Client: The target is a nucleic acid binding protein from Burkholderiaceae: MKKTMFLALALFIASTASGAAELKITAAAMASQYDSESDAASKFTDKPLALTGKLLSLESGLTDDDVVGKLGDDPDTAVRVSFADKASADKVRPRIGQKVTLHCFGAYSTTYPAATDCKFR

The starting nanobody, numbered sequentially along its chain, is: QWQLVESGGGLVQAGGSLRLSCTASGFTFRRYIMGWYRQTAGNEREWVAWINTSGNTWYADSVKGRFTISRDNAKNTVYLQMNSLKPEDTAVYYCAAAEVGQLPGQEPLYWGQGTPVTVSS

Backbone model:
Amino acid sequence: MKKTMFLALALFIASTASGAAELKITAAAMASQYDSESDAASKFTDKPLALTGKLLSLESGLTDDDVVGKLGDDPDTAVRVSFADKASADKVRPRIGQKVTLHCFGAYSTTYPAATDCKFR
Amino acid sequence: QWQLVESGGGLVQAGGSLRLSCTASGFTFRRYIMGWYRQTAGNEREWVAWINTSGNTWYADSVKGRFTISRDNAKNTVYLQMNSLKPEDTAVYYCAAAEVGQLPGQEPLYWGQGTPVTVSS
């Protein structure tokens, strides 16, 4: 009897793991919420995002091999994006100056909007 | 408030190994890029290694192949496994935390107090 209840609990827990809907948002709208809402970083952190905006640049991050993208209208207010891997950054590199959609998770940063694990599809 | 506490430093013979640990509190560890710096007397802190929120790693050329950074988010701890130690690895080793999307010239957000490592010939 307890073994059957345990199996049912495991199946129930597993069915909730991937259910979060991806938020479709522009880089400009995300940046605007950071400007107007003091808790925006906490609200976006870990949220799956379909993030759309102009790819302004790909820049070195903390080291020469770390890549940070700026997505938005103005480099000073852009969403800063890090990539799931180097291959994801390399796929988007030809699209600098173009509007792209990246599939990311919101990341925690205190002074700028940030997203992480971004993939270009 | 926030705290980073390093441990595992000490005296070791050249060719030996040490494992450094850094335990974090007062912030949500899994949201931060974690890393190690080192400093010799009279010099600026030198970057050693980073590990990002997804587990990707980067190393200074002087330590590649000898040092391995890792993290355990359940224990709020970042590690530096140091193998094949050389006298020039003698330094105070500092744990550091940075935000996703930091750019060159920005300092890490949080620093530990350091743990001394001495490698004798």
């Amino acid at each position: 009897m307890k073994k059957t209840m345990f199996l049912a609990l495991a199946l129930f827990i597993a069915s909730t793991a991937s259910g979060a809907a991806e938020l479709k948002i522009t880089a400009a709208a995300m940046a605007s919420q950071y400007d107007s809402e003091s808790d925006a970083a906490s609200k976006f952190t870990d949220k799956p995002l379909a993030l759309t905006g102009k790819l302004l640049s790909l820049e070195s991050g903390l080291t020469d091999d770390d890549v940070v993208g700026k997505l938005g209208d103005d480099p000073d207010t852009a969403v800063r994006v890090s990539f799931a891997d180097k291959a994801s950054a390399d796929k988007v590199r030809p699209r600098i100056g173009q509007k792209v959609t990246l599939h990311c998770f919101g990341a925690y940063s205190t002074t700028y909007p940030a997203a992480t694990d971004c993939k270009f599809r | 408030q926030w705290q980073l506490v390093e441990s595992g430093g000490g005296l070791v013979q050249a060719g030996g190994s040490l494992r450094l640990s850094c335990t974090a509190s007062g912030f949500t560890f899994r949201r931060y890029i974690m890393g190690w710096y080192r400093q010799t007397a009279g010099n600026e802190r030198e970057w050693v290694a980073w590990i990002n929120t997804s587990g990707n790693t980067w190393y200074a050329d002087s330590v590649k192949g000898r040092f391995t950074i890792s993290r355990d988010n359940a224990k709020n701890t970042v590690y530096l496994q140091m193998n094949s130690l050389k006298p020039e690895d003698t330094a105070v080793y500092y744990c550091a935390a940075a935000e996703v999307g930091q750019l060159p010239g920005q300092e890490p957000l949080y620093w530990g107090q350091g743990t001394p490592v001495t490698v004798s010939s």

Consultant: Every structure and every effect on binding here is a model's prediction, with no measurement behind it.

Client: What happens with Gln102 to Ala, in the binder's CDR3?

Consultant: Predicted binding is unchanged, so the starting nanobody remains the parent sequence. Alanine keeps the contact with target Leu62 and the backbone hydrogen bond to target Tyr112, which suggests that the rest of the glutamine side chain adds little.

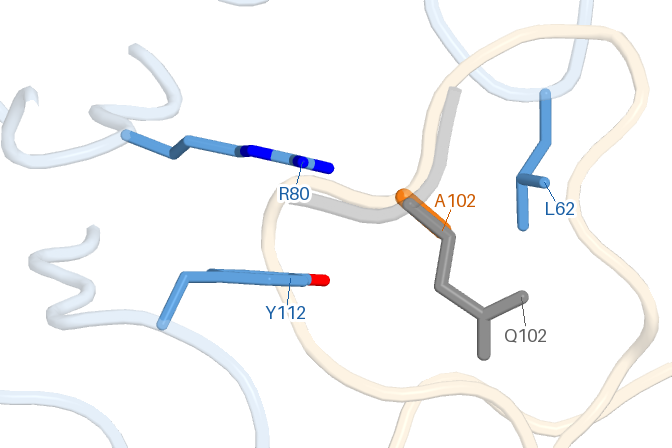
Gln102 to Ala, with the old side chain in gray, the new one in orange, and target Leu62, Arg80 and Tyr112 in blue. Here and below, any dashes link polar atoms that lie close in one sampled model; only those that persist from model to model count as bonds in the text.

Client: And Trp50 to Met, in CDR2?

Consultant: Predicted binding is greatly improved, and this design becomes the parent sequence. Methionine still lies against target Leu62 and also reaches Asp66, which binder Trp58 releases. Binder Asn52 and Asn56 gain hydrogen bonds to target Asp117. A slimmer, more flexible side chain may let CDR2 settle more comfortably.

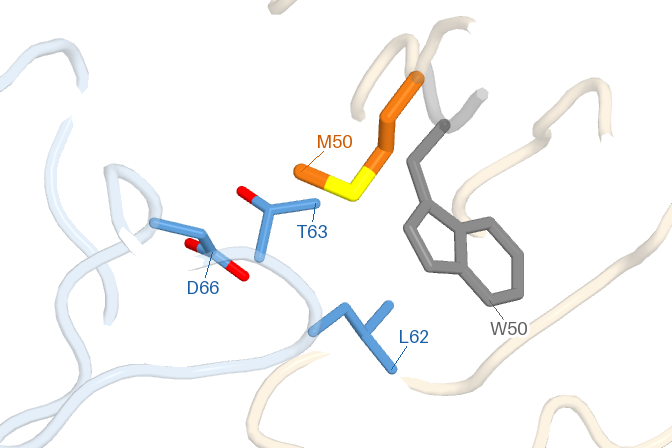
Trp50 to Met, beside target Leu62, Thr63 and Asp66.

Client: What does Gln106 to Asp do in CDR3?

Consultant: It reduces predicted binding and is not kept. A hydrogen bond to target Arg80 becomes a salt bridge, which looks attractive in itself. However, binder Ile33 loses target Leu62 and binder Asn56 loses target Ala84, so the cost may lie elsewhere in the interface.

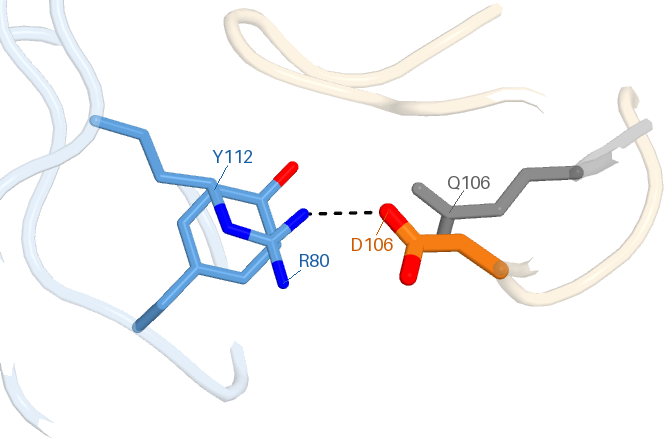
Gln106 to Asp, with target Arg80 and Tyr112.

Client: How about Met50 back to Trp, together with Trp58 to Lys in CDR2?

Consultant: Predicted binding is improved, making this the parent sequence. Trp58 meets target Asp65, whereas lysine lies along Thr63 and Asp64. CDR2 gives up hydrogen bonds to target Asp117, but binder Asn52 now bonds to target Thr63, and binder Thr57 pairs backbone to backbone with target Asp64. Lys58 is the only difference from the starting nanobody, so it accounts for the gain over that sequence. A flexible, positive side chain plausibly suits this acidic loop better than a bulky ring.

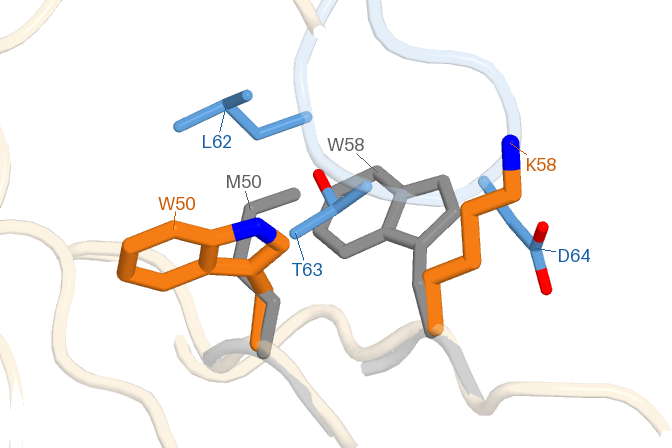
Trp58 to Lys and Met50 to Trp near target Leu62, Thr63 and Asp64, with the old binder laid onto the new pose.

Client: What if Gln102 to Ala and Gln106 to Asp now come together?

Consultant: The pair improves predicted binding, and both enter the parent sequence. Ala102 preserves the contacts with target Leu62 and Tyr112, and Asp106 forms its salt bridge to target Arg80, this time without losses elsewhere. The rearranged CDR2 may accommodate that charge pair better, but neither replacement appears alone in this background, so neither can take the credit.

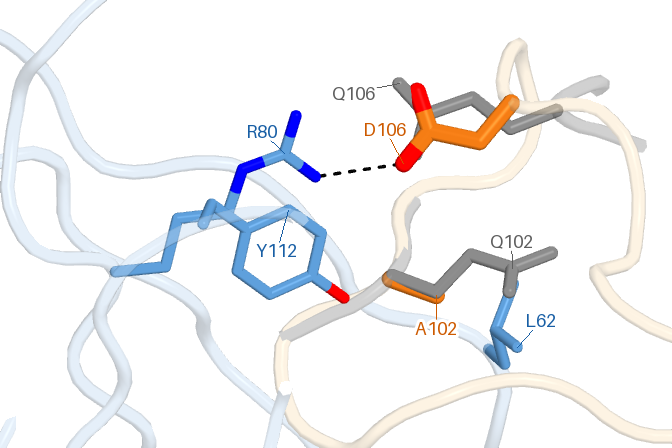
Gln102 to Ala and Gln106 to Asp, with target Leu62, Arg80 and Tyr112.

Client: What about Asn56 to Ser with Lys58 to Gln, both in CDR2?

Consultant: Predicted binding stays about level, and the parent sequence stands. Serine turns a glancing contact with target Thr63 into a hydrogen bond, while glutamine keeps Thr63 but loses Leu62 and Asp64. These effects may offset each other, or the positive charge at position 58 may be dispensable.

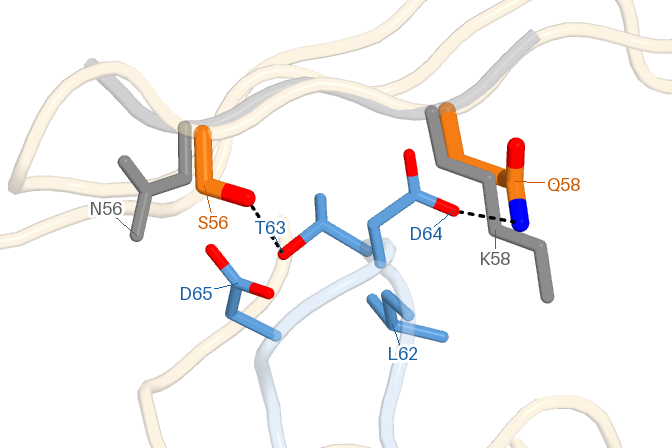
Lys58 to Gln and Asn56 to Ser, along target Leu62, Thr63, Asp64 and Asp65.

Client: And Gly101 to Phe with Ala102 to Phe, in CDR3?

Consultant: Predicted binding is essentially unchanged, so neither is retained. Phe101 adds side-chain contact with target Arg80, Ser109, Tyr112 and Ala114, and Phe102 rests against Leu62 and Tyr112. Binder residues 57 and 102 lose their backbone hydrogen bonds, though, and binder Glu99 loses its bond to target Ser109. The added contacts may only repay those losses.

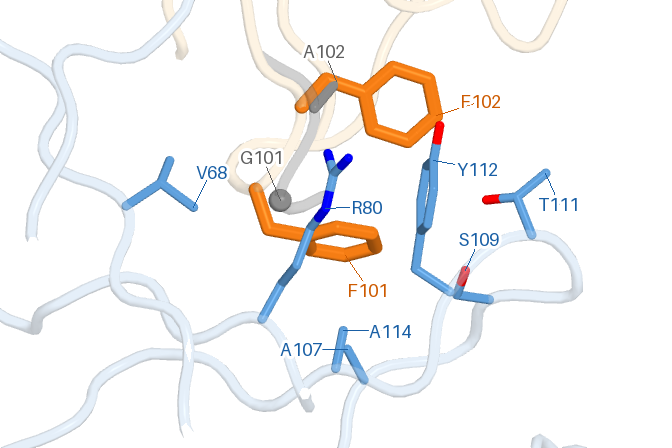
Gly101 to Phe and Ala102 to Phe, among target residues including Arg80, Ser109, Tyr112 and Ala114.

Client: How does Glu99 to Asn fare alongside Ala102 to Phe?

Consultant: Predicted binding is sharply reduced, and the design is dropped. From CDR3, Glu99 hydrogen bonds to target Ser109, Thr110 and Thr111, whose hydroxyls and backbone amides suit a carboxylate. The shorter, neutral asparagine merely rests against Ser109, and CDR2 also loses contacts. Phe102 keeps alanine's contacts and is tolerated in the previous design, so losing glutamate is the likelier cause.

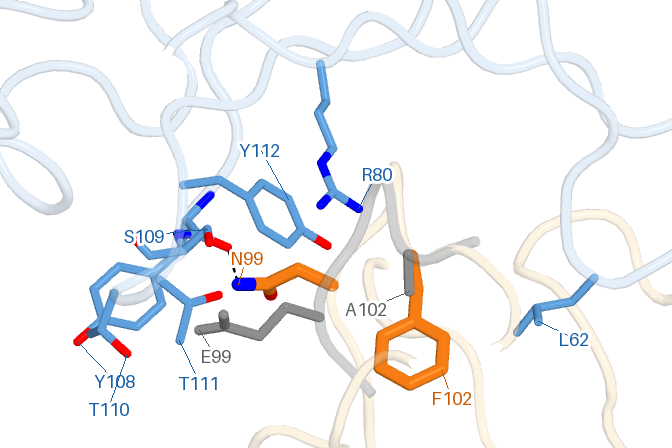
Glu99 to Asn and Ala102 to Phe, with target Leu62, Arg80 and Tyr108 through Tyr112.

Client: What comes of Asn56 to Arg in CDR2 with Val100 to Ala in CDR3?

Consultant: There is no real change in predicted binding, and the parent sequence stays. Arginine only skims the target's acidic loop and forms no salt bridge. Alanine loses target Ala107 but keeps the backbone hydrogen bond to Tyr112, suggesting that valine's side chain contributes little.

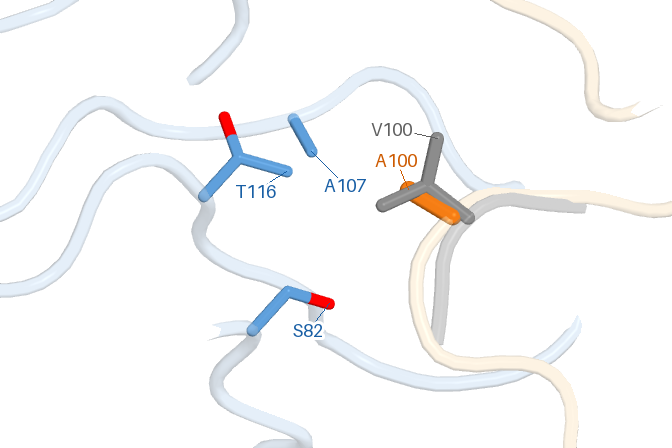
Val100 to Ala, near target Ser82, Ala107 and Thr116.

Client: And Thr57 to Tyr in CDR2 with Leu103 to Tyr in CDR3?

Consultant: These leave predicted binding unchanged and are not kept. Residue 57 bonds to target Asp64 through its backbone, which tyrosine can do too. Tyr103 retains target Glu59 and Val68, reaches Lys70 and Arg80, and bonds to the Val68 backbone, while binder Lys58 loses target Leu62. The extra contacts bring no net benefit.

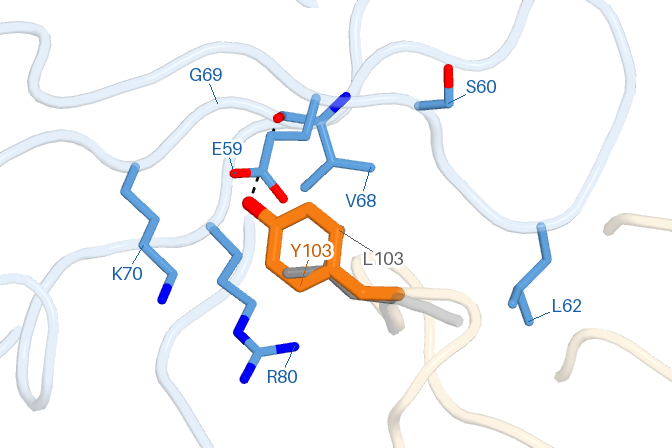
Leu103 to Tyr, with target residues including Glu59, Val68, Lys70 and Arg80.

Client: What about Ile51 to Asn in CDR2 with Leu103 to Val?

Consultant: Predicted binding is about the same, so the parent sequence holds. Ile51 only grazes target Thr63, and asparagine makes no steady contact. Valine still meets target Glu59 and Val68, so that patch seems to accept side chains of quite different sizes.

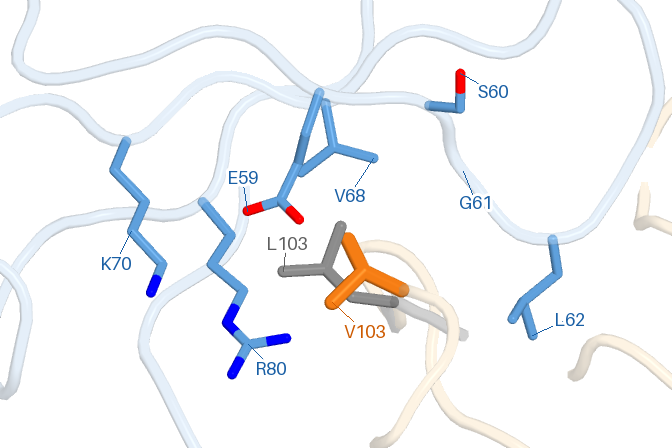
Leu103 to Val, with target residues including Glu59 and Val68.

Client: How does the design with Ile33 to Trp in CDR1 and Val100 to Asn do?

Consultant: Its predicted binding is reduced, and it is set aside. Tryptophan keeps target Leu62 and adds a hydrogen bond to Asp66, while Asn100 adds bonds to target Ser82 and Thr116. But binder Asn52 and Thr57 lose their hold on target Thr63 and Asp64. The large ring may displace that loop from CDR2, although the two replacements are not separated.

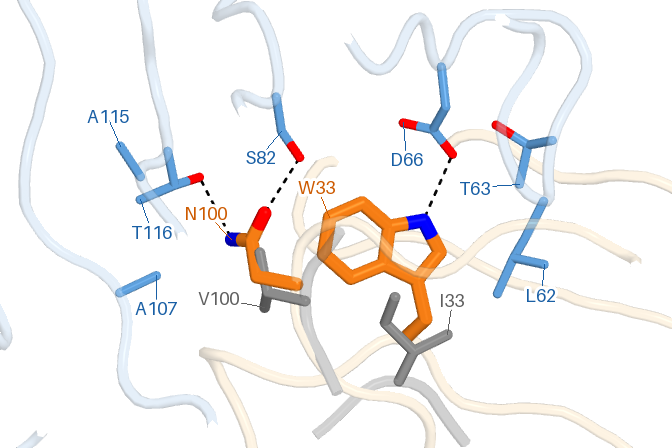
Val100 to Asn and Ile33 to Trp, with target residues including Leu62, Asp66, Ser82 and Thr116.

Client: And Ile33 to Val, with Leu109 to Val in CDR3?

Consultant: Predicted binding holds steady, and neither is carried forward. Val33 touches target Leu62 as isoleucine does, so a small branched hydrophobic residue appears sufficient. Binder residue 109 hardly reaches target Thr111 in either form.

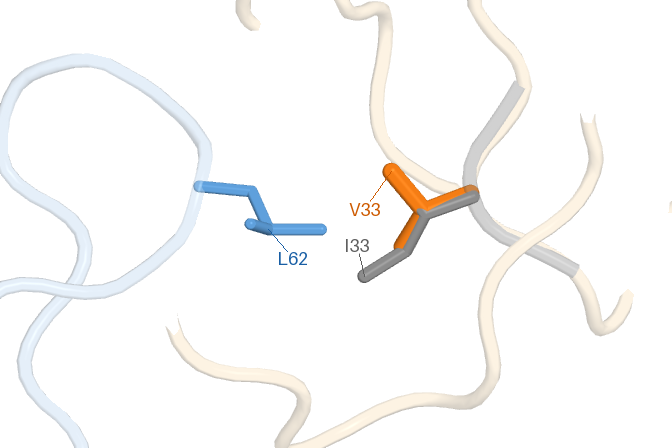
Ile33 to Val, beside target Leu62.

Client: What happens with Lys58 to Leu and Glu99 to Asp?

Consultant: Together they reduce predicted binding, so the parent sequence stays. Leucine loses the contact with target Asp64. Aspartate keeps the charge and much of the bonding, but misses the side chain of target Thr110 and the backbone of Thr111. Its shorter reach may matter, as may placing a nonpolar leucine by an acidic loop.

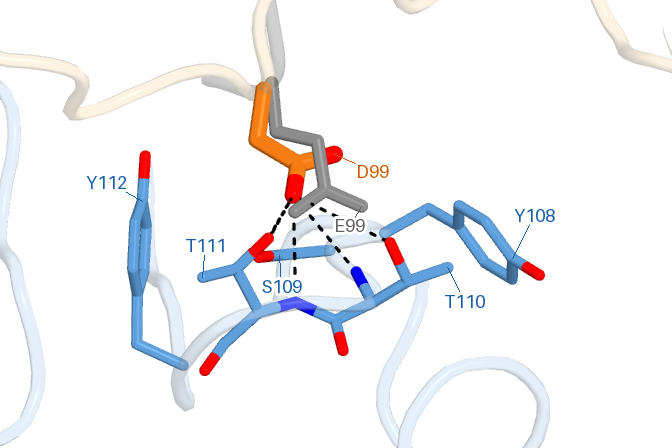
Glu99 to Asp, with target Tyr108 through Tyr112.

Client: What about Asn52 to Ser and Asn56 to Gln, in CDR2?

Consultant: Predicted binding is unchanged, and the design is not adopted. Serine gives up the hydrogen bond to target Thr63, and glutamine only brushes the same loop. That bond alone therefore seems expendable.

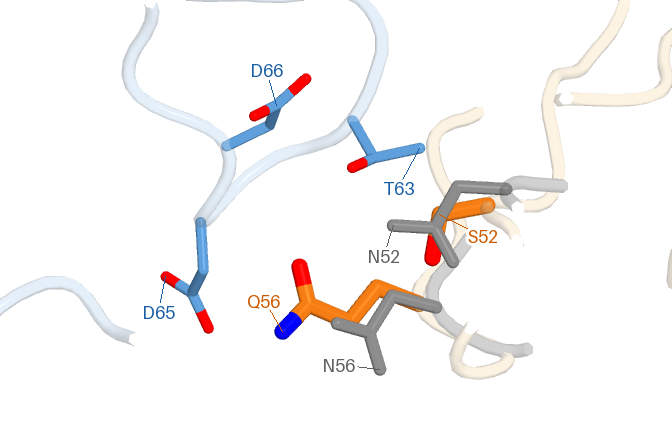
Asn56 to Gln and Asn52 to Ser, near target Thr63, Asp65 and Asp66.

Client: And Tyr32 to Phe in CDR1, with Val100 to Ala?

Consultant: The pair makes no appreciable difference to predicted binding and is not kept. Phenylalanine sits more fully against target Tyr108 than tyrosine does. Alanine again loses target Ala107 while keeping the backbone bond to Tyr112. Both effects may be small, or they may cancel.

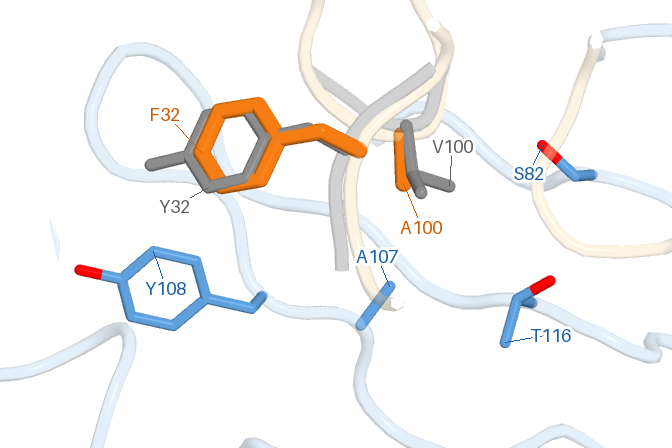
Val100 to Ala and Tyr32 to Phe, with target Ser82, Ala107, Tyr108 and Thr116.

Client: What do Asn56 to Leu and Asp106 to Trp do?

Consultant: Predicted binding is greatly reduced, and the parent sequence is retained. Leucine gains contact with target Asp66. Tryptophan lies against target Arg80, Thr111 and Tyr112 but cannot form aspartate's salt bridge. Since position 56 varies without harm in other designs, trading that charge pair for a bulky ring is the more probable cause.

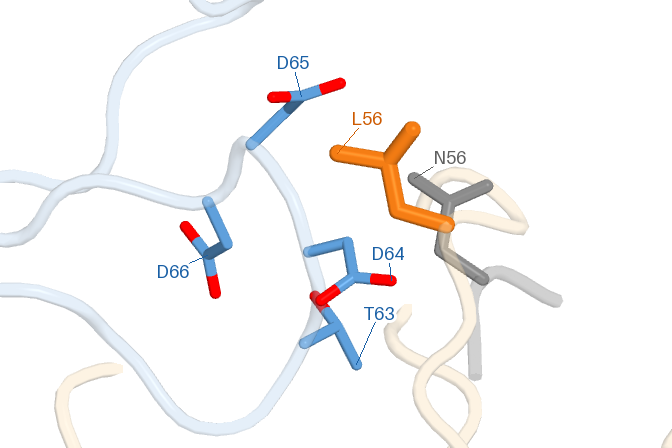
Asn56 to Leu, beside target Thr63 through Asp66.

Client: Which design is best overall?

Consultant: The one carrying Trp58 to Lys, Gln102 to Ala and Gln106 to Asp. Its predicted binding is greatly improved over the starting nanobody, and its interface is modelled with confidence.

Its sequence is: QWQLVESGGGLVQAGGSLRLSCTASGFTFRRYIMGWYRQTAGNEREWVAWINTSGNTKYADSVKGRFTISRDNAKNTVYLQMNSLKPEDTAVYYCAAAEVGALPGDEPLYWGQGTPVTVSS

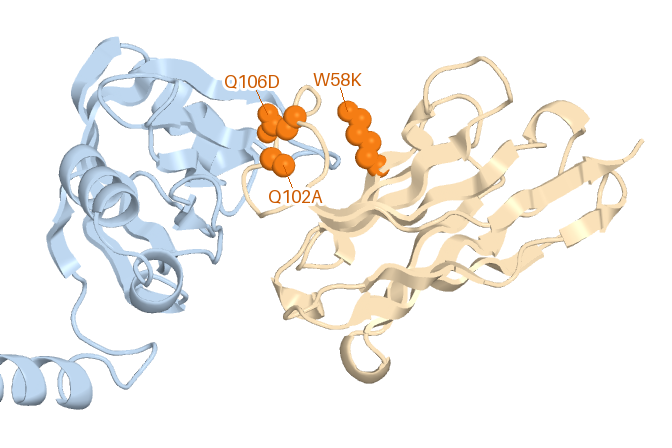
The whole final complex, with the target in pale blue, the binder in pale orange, and side chains that differ from the start as orange spheres.

Client: What does this target want from a binder?

Consultant: The predictions favor two acidic residues in CDR3: Glu99, reaching the target loop from Ser109 to Thr111, and Asp106, pairing with target Arg80. Asp106 depends on context, since it is favored alongside Trp50, Lys58 and Ala102 but unfavorable in the Met50 design.

They also favor holding the target loop from Leu62 to Asp64. Binder Ile33, Trp50, Ala102 and Pro104 give Leu62 a nonpolar surround, and the backbone of binder residue 57 bonds to Asp64. Position 58 does well with a flexible, polar side chain such as lysine, or perhaps glutamine. Binder positions 100 to 102 hydrogen bond through their backbones, so small side chains suffice, while 56 and 103 accept varied ones.

The predictions argue against tryptophan at both 50 and 58 together. With less certainty, because the replacements come in pairs, they also argue against shortening or neutralizing Glu99 and against tryptophan at 33 or 106. Added contacts tend not to improve predicted binding when they cost existing hydrogen bonds or the salt bridge.